Student: The target is a YdhG-like domain-containing protein from a Bacteroidia bacterium: MNEKITDYIKNAPPGHREILEVLRGLILETVEGVVEEYKWRRPVFVKGSEFAYLRDASKHVALGFYKGHLLEDQKGLLEGEGIEMRHIKFHKLEDIDREQLKKWIAAASLG

The starting binder is a nanobody, numbered sequentially along its chain: QVQLVESGGGLVQPGRSLRLSCAASGYNVKYYRNAWYRQAPGKQRELVASISSVGSIKYADSVKGRFTISRDNGKNTVYLQMNSLKPEDTAVYYCNVYGSNYWGQGTQVTVSS

Modelled complex:
């Protein structure tokens, strides 16, 4: 486990810490052989190439996908104005849909 | 700093039981999939059991029905109860955060008459 990512989570506000921990754990358990890197001032996850990041924002935690435009999003939950990058915001633990996120994380790690 | 410390290994006769413990510090076991691996001399490390953050459990076929993985979130500790031990279970046992390259030091289990 990357120590800089552990420190990033530890320094987050208490409510955001739990969200970050759950999301990190979900990425590690979903993507076999994932590499954790700290770059661009955030946790970044790599399988061949960078596929996801976590960001602790002032009012929420974001899980982002570098090629998020390729993800299936029938409910329109992914946000982002760029060509490829998409993200989803979490304000509380109850916002985390583990089944949906596992699907996106797995798909993102392949592409 | 993440640390994983395995304990509870030893020399036992076939048919006996051992309970392994993995004391974790520097992370909270409740948020992660925790795993036990083993490595016998001259063999590749193999997954023995894992338990997800939501309690979902997997076992290797060779230990199914004999081994039980569990977790105590209050003690930040992962356990492996090993019943009906066989000589083939002889190995160094490691706990690990699944999906990571972070490993404990291991504890030796030797099953011999």
């Amino acid at each position: 486990m990357n120590e800089k990512i552990t420190d990033y989570i530890k320094n987050a506000p208490p409510g955001h810490r739990e969200i970050l921990e759950v999301l990190r754990g979900l990425i590690l358990e979903t993507v076999e052989g994932v590499v954790e890197e700290y770059k661009w001032r955030r946790p970044v996850f790599v399988k061949g190439s960078e596929f996801a990041y976590l960001r602790d924002a002032s009012k929420h935690v974001a899980l982002g996908f570098y090629k998020g435009h390729l993800l299936e999003d029938q409910k329109g939950l992914l946000e982002g104005e760029g060509i490829e990058m998409r993200h989803i915001k979490f304000h509380k633990l109850e916002d985390i849909d583990r089944e949906q996120l596992k699907k996106w994380i797995a798909a993102a790690s392949l592409g | 700093q993440v640390q994983l410390v395995e304990s509870g290994g030893g020399l036992v006769q076939p048919g006996r039981s051992l309970r392994l413990s993995c004391a974790a510090s520097g992370y909270n076991v409740k948020y992660y999939r925790n795993a036990w691996y083993r490595q016998a001399p001259g063999k590749q490390r193999e997954l023995v059991a894992s338990i997800s953050s939501v309690g979902s459990i997997k076992y290797a076929d060779s230990v199914k029905g004999r081994f039980t993985i569990s977790r105590d979130n209050g003690k930040n500790t992962v356990y492996l109860q090993m019943n009906s031990l066989k000589p083939e279970d002889t190995a160094v046992y490691y706990c690990n955060v699944y999906g990571s390259n972070y490993w404990g030091q291991g504890t030796q289990v030797t099953v011999s008459s």

Where do they meet?

Tutor: The target's site includes helical residues such as Glu18, Glu21, Val22, Leu28, Glu29 and Arg98, along with Met1 and a loop from Val31 to Val34. All the structures and binding outcomes here are computed predictions, not measurements.

Student: The binder's Tyr32, in CDR1, lies against the target's Met1, Glu21, Arg24, Gly25 and Leu28 and hydrogen-bonds to Glu21. Its Tyr98, in CDR3, grazes Leu28, Glu29 and Glu32. Would you keep Y32S+Y98I or drop it?

Tutor: Drop it; predicted binding suffers badly, and no reliable complex emerges. Serine probably cannot cover the ring's broad footprint, though either swap could contribute.

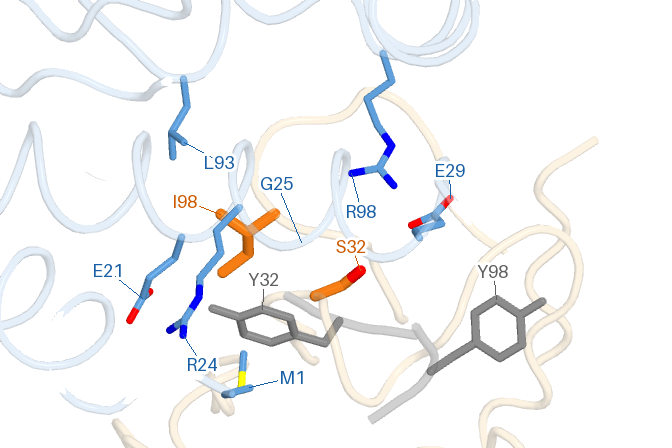
Y32S+Y98I near the target's Met1, Glu21, Arg24 and Glu29, with old side chains gray, new ones orange and target residues blue. The close-ups each come from a single predicted structure, whose polar contacts are dashed; the text follows the consensus of the predictions, so the two can differ.

Student: Next to Tyr98, the binder's Gly99 brushes the target's Leu28 and Val34. Does Y98K+G99K strengthen the hold?

Tutor: No, predicted binding gets weaker. Both lysines only skim the surface, and the binder's Val2 loses a backbone hydrogen bond to Glu3. Despite the nearby glutamates, neither forms a salt bridge.

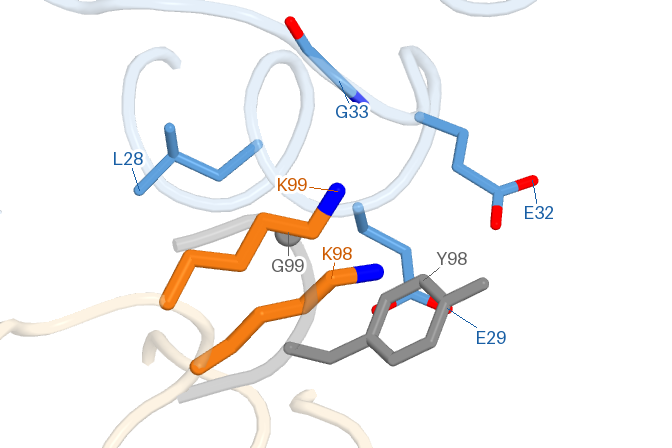
Y98K+G99K beside the target's Leu28, Glu29, Glu32 and Gly33.

Student: The binder's Arg33 rests on the target's Glu29, and Tyr32 spans the patch around Gly25. With Y32N+R33H, should we expect improvement?

Tutor: No, expect a steep decline, with no trustworthy pose. Asparagine can hydrogen-bond but lacks the ring's surface, and histidine is shorter than arginine and mostly neutral. Either might matter.

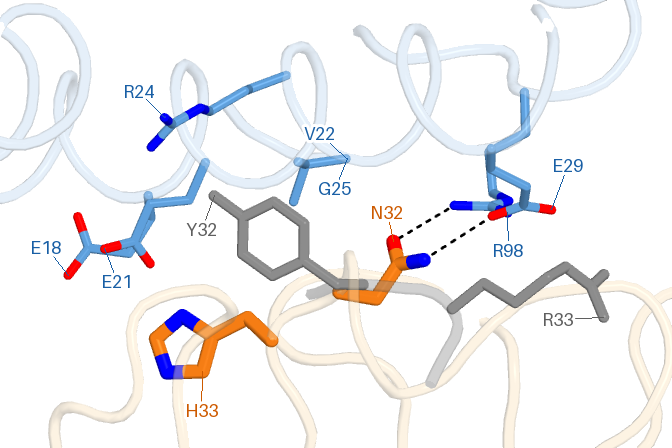
Y32N+R33H with the target's Glu21, Arg24, Gly25 and Glu29.

Student: In CDR2, Ser53 hydrogen-bonds to the target's Arg98, and Val54 leans on it. Keep or drop S53L+V54D?

Tutor: Drop it; the prediction is far worse and leaves the placement uncertain. Leucine removes the hydroxyl and adds bulk, which aspartate's attraction to arginine apparently cannot offset.

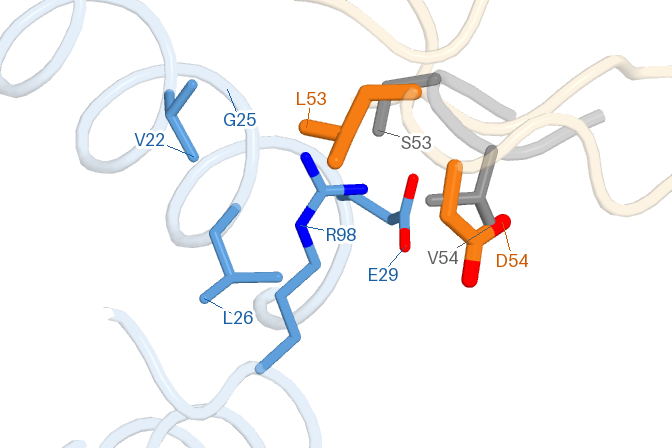
S53L+V54D near the target's Val22, Glu29 and Arg98.

Student: The binder's Tyr31 covers the target's Glu18, Glu21 and Val22, alongside Tyr32 and its bond to Glu21. Does Y31N+Y32K strengthen binding?

Tutor: No, predicted binding is much weaker, without a dependable pose. Losing both rings likely strips away too much packing.

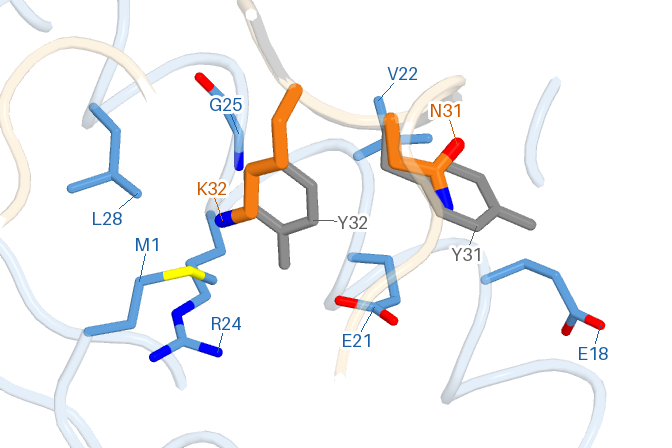
Y31N+Y32K laid onto the earlier design's pose, by the target's Glu18, Glu21, Val22 and Arg24.

Student: Asn28 in CDR1 only just reaches the target's Glu21. Should we expect N28T to help?

Tutor: Yes, improvement is expected, and this mutant becomes the baseline. Thr28 hydrogen-bonds to Glu21 through both backbone and side chain, probably because its hydroxyl sits close enough to the backbone for them to share one carboxylate. The binder's Val2 trades its Glu3 bond for contact with Met1.

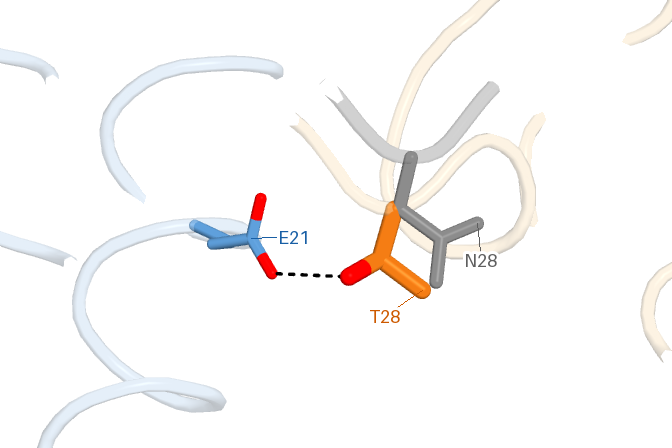
N28T beside the target's Glu21.

Student: In CDR3, Gly99 lightly touches the target's Leu28 and Val34, and Tyr102 grazes Met1. Would you keep G99N+Y102D?

Tutor: Keep it; predicted binding improves, giving a new baseline. Asn99 hydrogen-bonds to the backbone of Leu28, Val31 and Gly33 and sits against Glu32. Asp102 contacts Met1 and bonds to its backbone. The binder's Ser53 also gains bonds to Glu29, and its Tyr98 one to Glu32. Short polar groups seem to suit this exposed backbone, though the swaps share the credit.

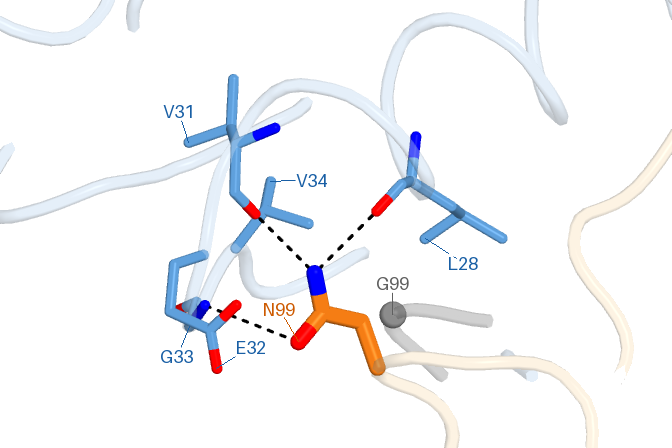
G99N with the target's Leu28 and Val31 through Val34.

Student: The binder's Tyr27 and Val97 both press on the target's Met1. Does Y27K+V97I tighten the hold?

Tutor: No, predicted binding falls sharply, and the pose becomes unreliable. The surroundings of Met1 may be disturbed, but this pair cannot tell us by which swap.

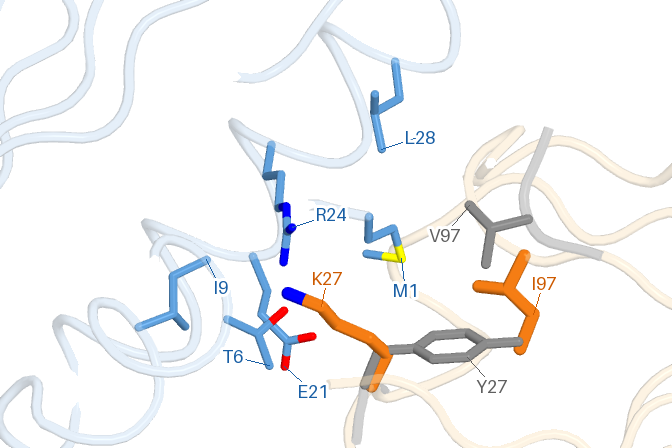
Y27K+V97I laid onto the earlier design's pose, near the target's Met1, Thr6, Arg24 and Leu28.

Student: What should we expect from Y27K alone, replacing just the ring on Met1?

Tutor: Expect a large decline, again with no credible pose. This swap is enough on its own, so V97I remains unjudged. Methionine's sulfur and hydrocarbon likely suit an aromatic face better than a flexible, charged chain.

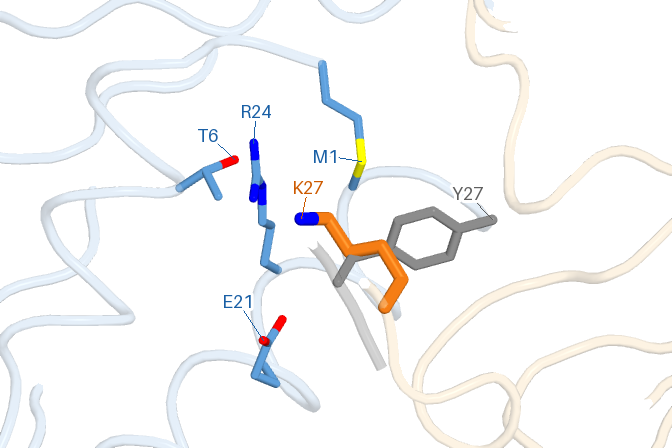
Y27K near the target's Met1, Thr6, Glu21 and Arg24.

Student: Back to Tyr32, which stretches from the target's Met1 to Leu28 and bonds to Glu21. Keep or drop Y32I?

Tutor: Drop it; predicted binding suffers severely, with no settled placement. Being hydrophobic is apparently not enough. A flat ring can lie over Gly25, which has no side chain, while its hydroxyl serves Glu21; isoleucine offers neither feature.

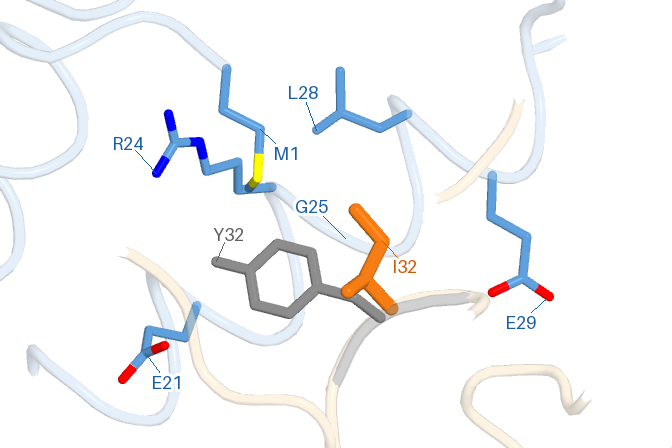
Y32I with the target's Met1, Glu21, Arg24, Gly25 and Leu28.

Student: Does Y31F+Y32I strengthen binding? It also takes the hydroxyl from the ring on the target's Glu18, Glu21 and Val22.

Tutor: No, the prediction is far weaker and the pose doubtful. Y32I alone does that, so we learn only that phenylalanine at 31 does not rescue it.

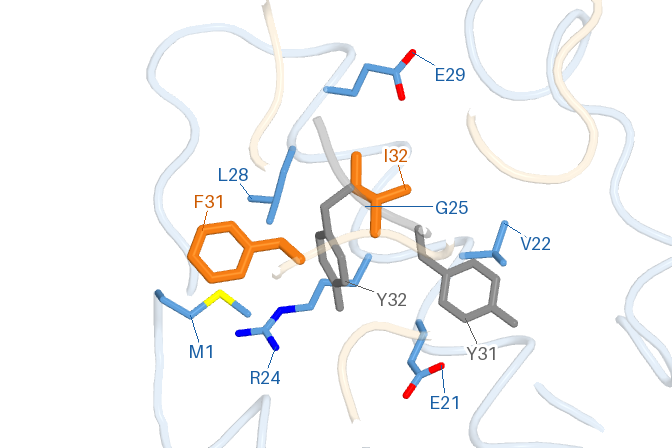
Y31F+Y32I by the target's Glu21, Val22, Arg24 and Gly25.

Student: Ser53 now bonds to the target's Glu29 and Arg98, while Tyr31 still covers Glu18, Glu21 and Val22. Should Y31N+S53W improve things?

Tutor: No, expect a decline. Asn31 bonds to Glu21 and touches Val22 but leaves Glu18. Trp53 lies against Val22, Leu93, Ile96 and Arg98, without serine's bonds. The binder's Lys30 and Arg33 gain salt bridges to Glu18 and Glu29, but Arg33 nears the like-charged Arg98, and Asn99 loses its Gly33 bond. The new contacts seem not to repay the losses.

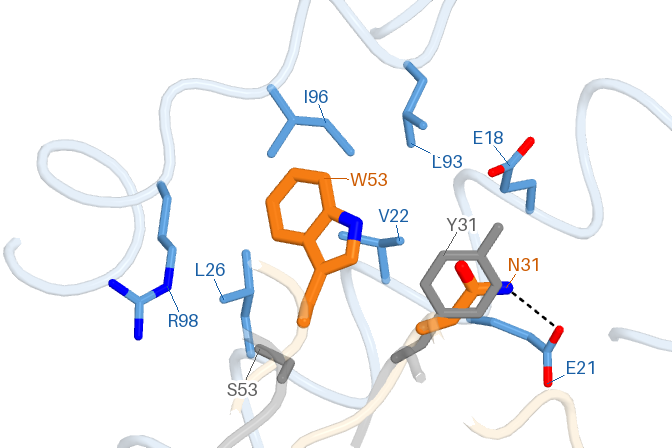
Y31N+S53W among the target's Glu21, Val22, Leu93, Ile96 and Arg98.

Student: Gly26 in CDR1 skims the target's Thr6, and Ser100 in CDR3 skims Met1. Would you keep G26A+S100T?

Tutor: Keep it; predicted binding improves, and it is now the baseline. Thr100 nestles against Met1 and Leu28, while Ala26 only brushes Thr6 and Lys10. The binder's Gln3 gains bonds to Thr6 and the Met1 backbone, though Val2 and Asp102 lose their packing on Met1. Threonine's extra methyl plausibly fills a hydrophobic gap, but neither swap is tested alone.

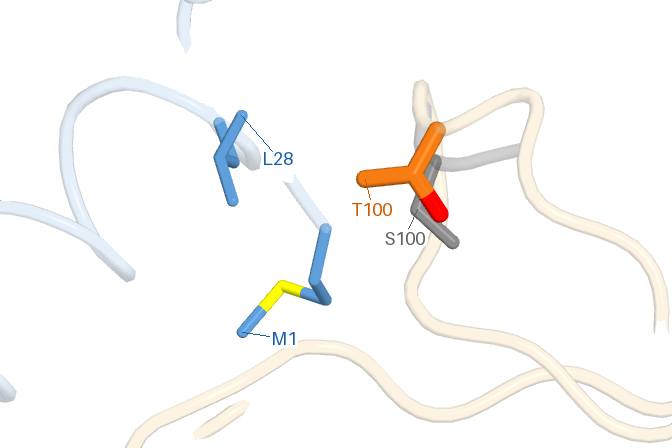
S100T beside the target's Met1 and Leu28.

Student: Does Y31S strengthen the hold, replacing the ring over the target's Glu18, Glu21 and Val22?

Tutor: No, predicted binding gets weaker. Ser31 retains only Glu21, so the ring's reach probably matters, though less than at position 32.

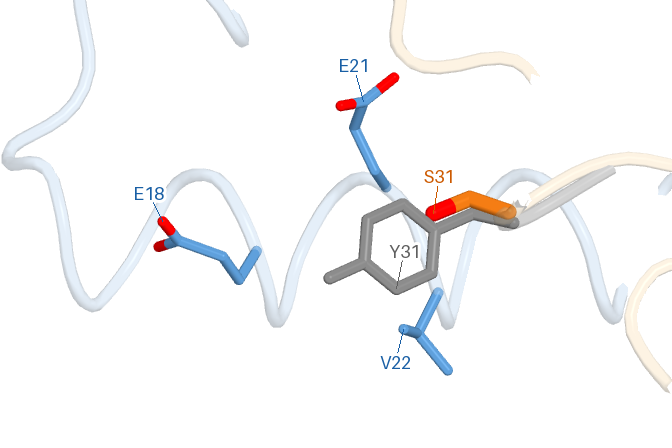
Y31S with the target's Glu18, Glu21 and Val22.

Student: Ser53 bridges the target's Glu29 and Arg98, and Asn99 bonds to the backbone of Leu28, Val31 and Gly33. Should we expect a gain from S53K+N99Q?

Tutor: No, expect a large decline. Gln99 keeps those bonds but leaves Val34. Lys53 loses serine's bonds and puts positive charge near Arg98, making it the likelier cause, although that is unproven. The binder's Gln1 and Asp102 also lose bonds to Glu3 and Met1.

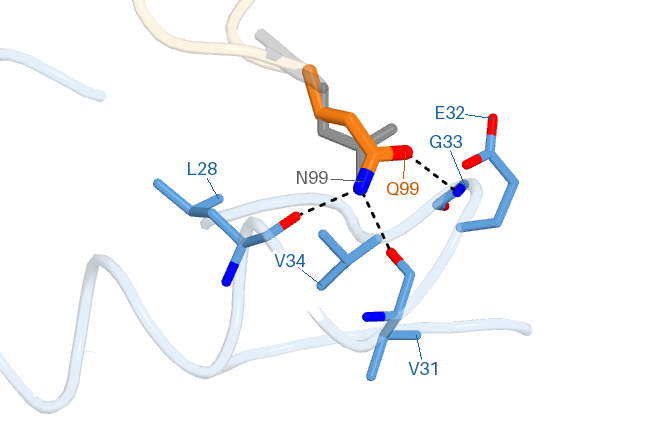
N99Q with the target's Leu28 and Val31 through Val34.

Student: Thr28 bonds to the target's Glu21, and Val54 now hardly reaches Arg98. Keep or drop T28A+V54A?

Tutor: Drop it; predicted binding suffers. Ala28 loses both bonds, while Ala54 still grazes Arg98. The binder's Gln3 also lets go of Thr6, and Thr100 of Leu28. The missing hydroxyl is the likely cause, consistent with the gain from N28T.

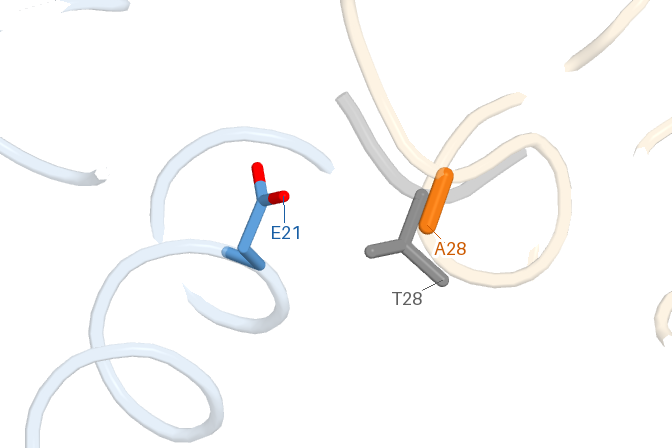
T28A beside the target's Glu21.

Student: Ala26 brushes the target's Thr6 and Lys10, and Ser53 bonds to Glu29 and Arg98. Does A26S+S53Y strengthen binding?

Tutor: No, predicted binding weakens. Ser26 touches much as alanine does, while Tyr53 exchanges the hydrogen bonds for contact with Val22, probably a poor trade. The binder's Gln1 and Gln3 lose bonds to Glu3 and Thr6, and its Tyr98 loses packing on Glu32.

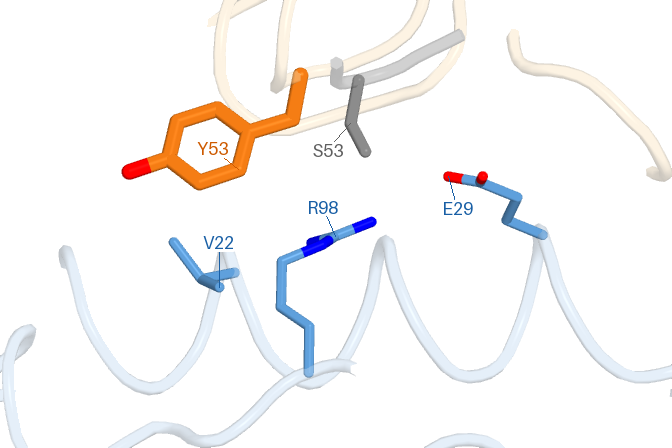
S53Y near the target's Val22, Glu29 and Arg98.

Student: Which design comes out best?

Tutor: The one carrying G26A+N28T+G99N+S100T+Y102D, predicted to bind far better than the start, with a confidently modelled interface: QVQLVESGGGLVQPGRSLRLSCAASAYTVKYYRNAWYRQAPGKQRELVASISSVGSIKYADSVKGRFTISRDNGKNTVYLQMNSLKPEDTAVYYCNVYNTNDWGQGTQVTVSS

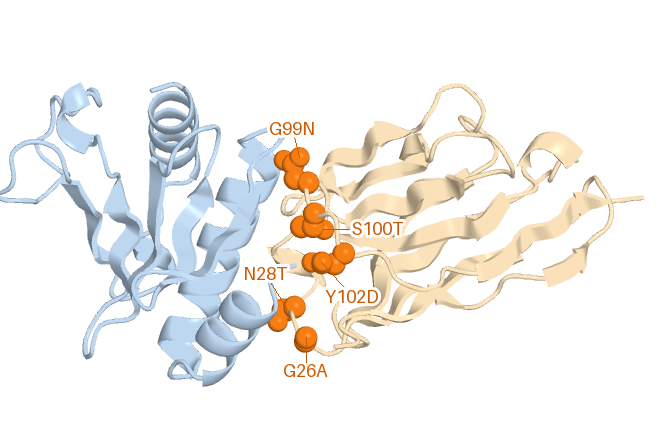
The final complex, with the target pale blue, the binder pale orange and side chains that differ from the start as orange spheres.

Student: So what does this target want from a binder?

Tutor: The predictions favor tyrosines in CDR1: Tyr27 on the target's Met1, Tyr32 across Glu21 to Leu28, and Tyr31 over Glu18 and Val22. Around them they favor small hydrogen-bonding side chains, with Thr28 at Glu21 and Ser53 between Glu29 and Arg98. In CDR3, on evidence from paired swaps, they favor Asn99 and Asp102 at exposed target backbone and Thr100 against Met1 and Leu28.

They argue against non-aromatic replacements for those tyrosines, and against adding lysines merely because the site is acidic. Bulk or positive charge at 53 also looks best avoided, although every mutant there carries a second swap.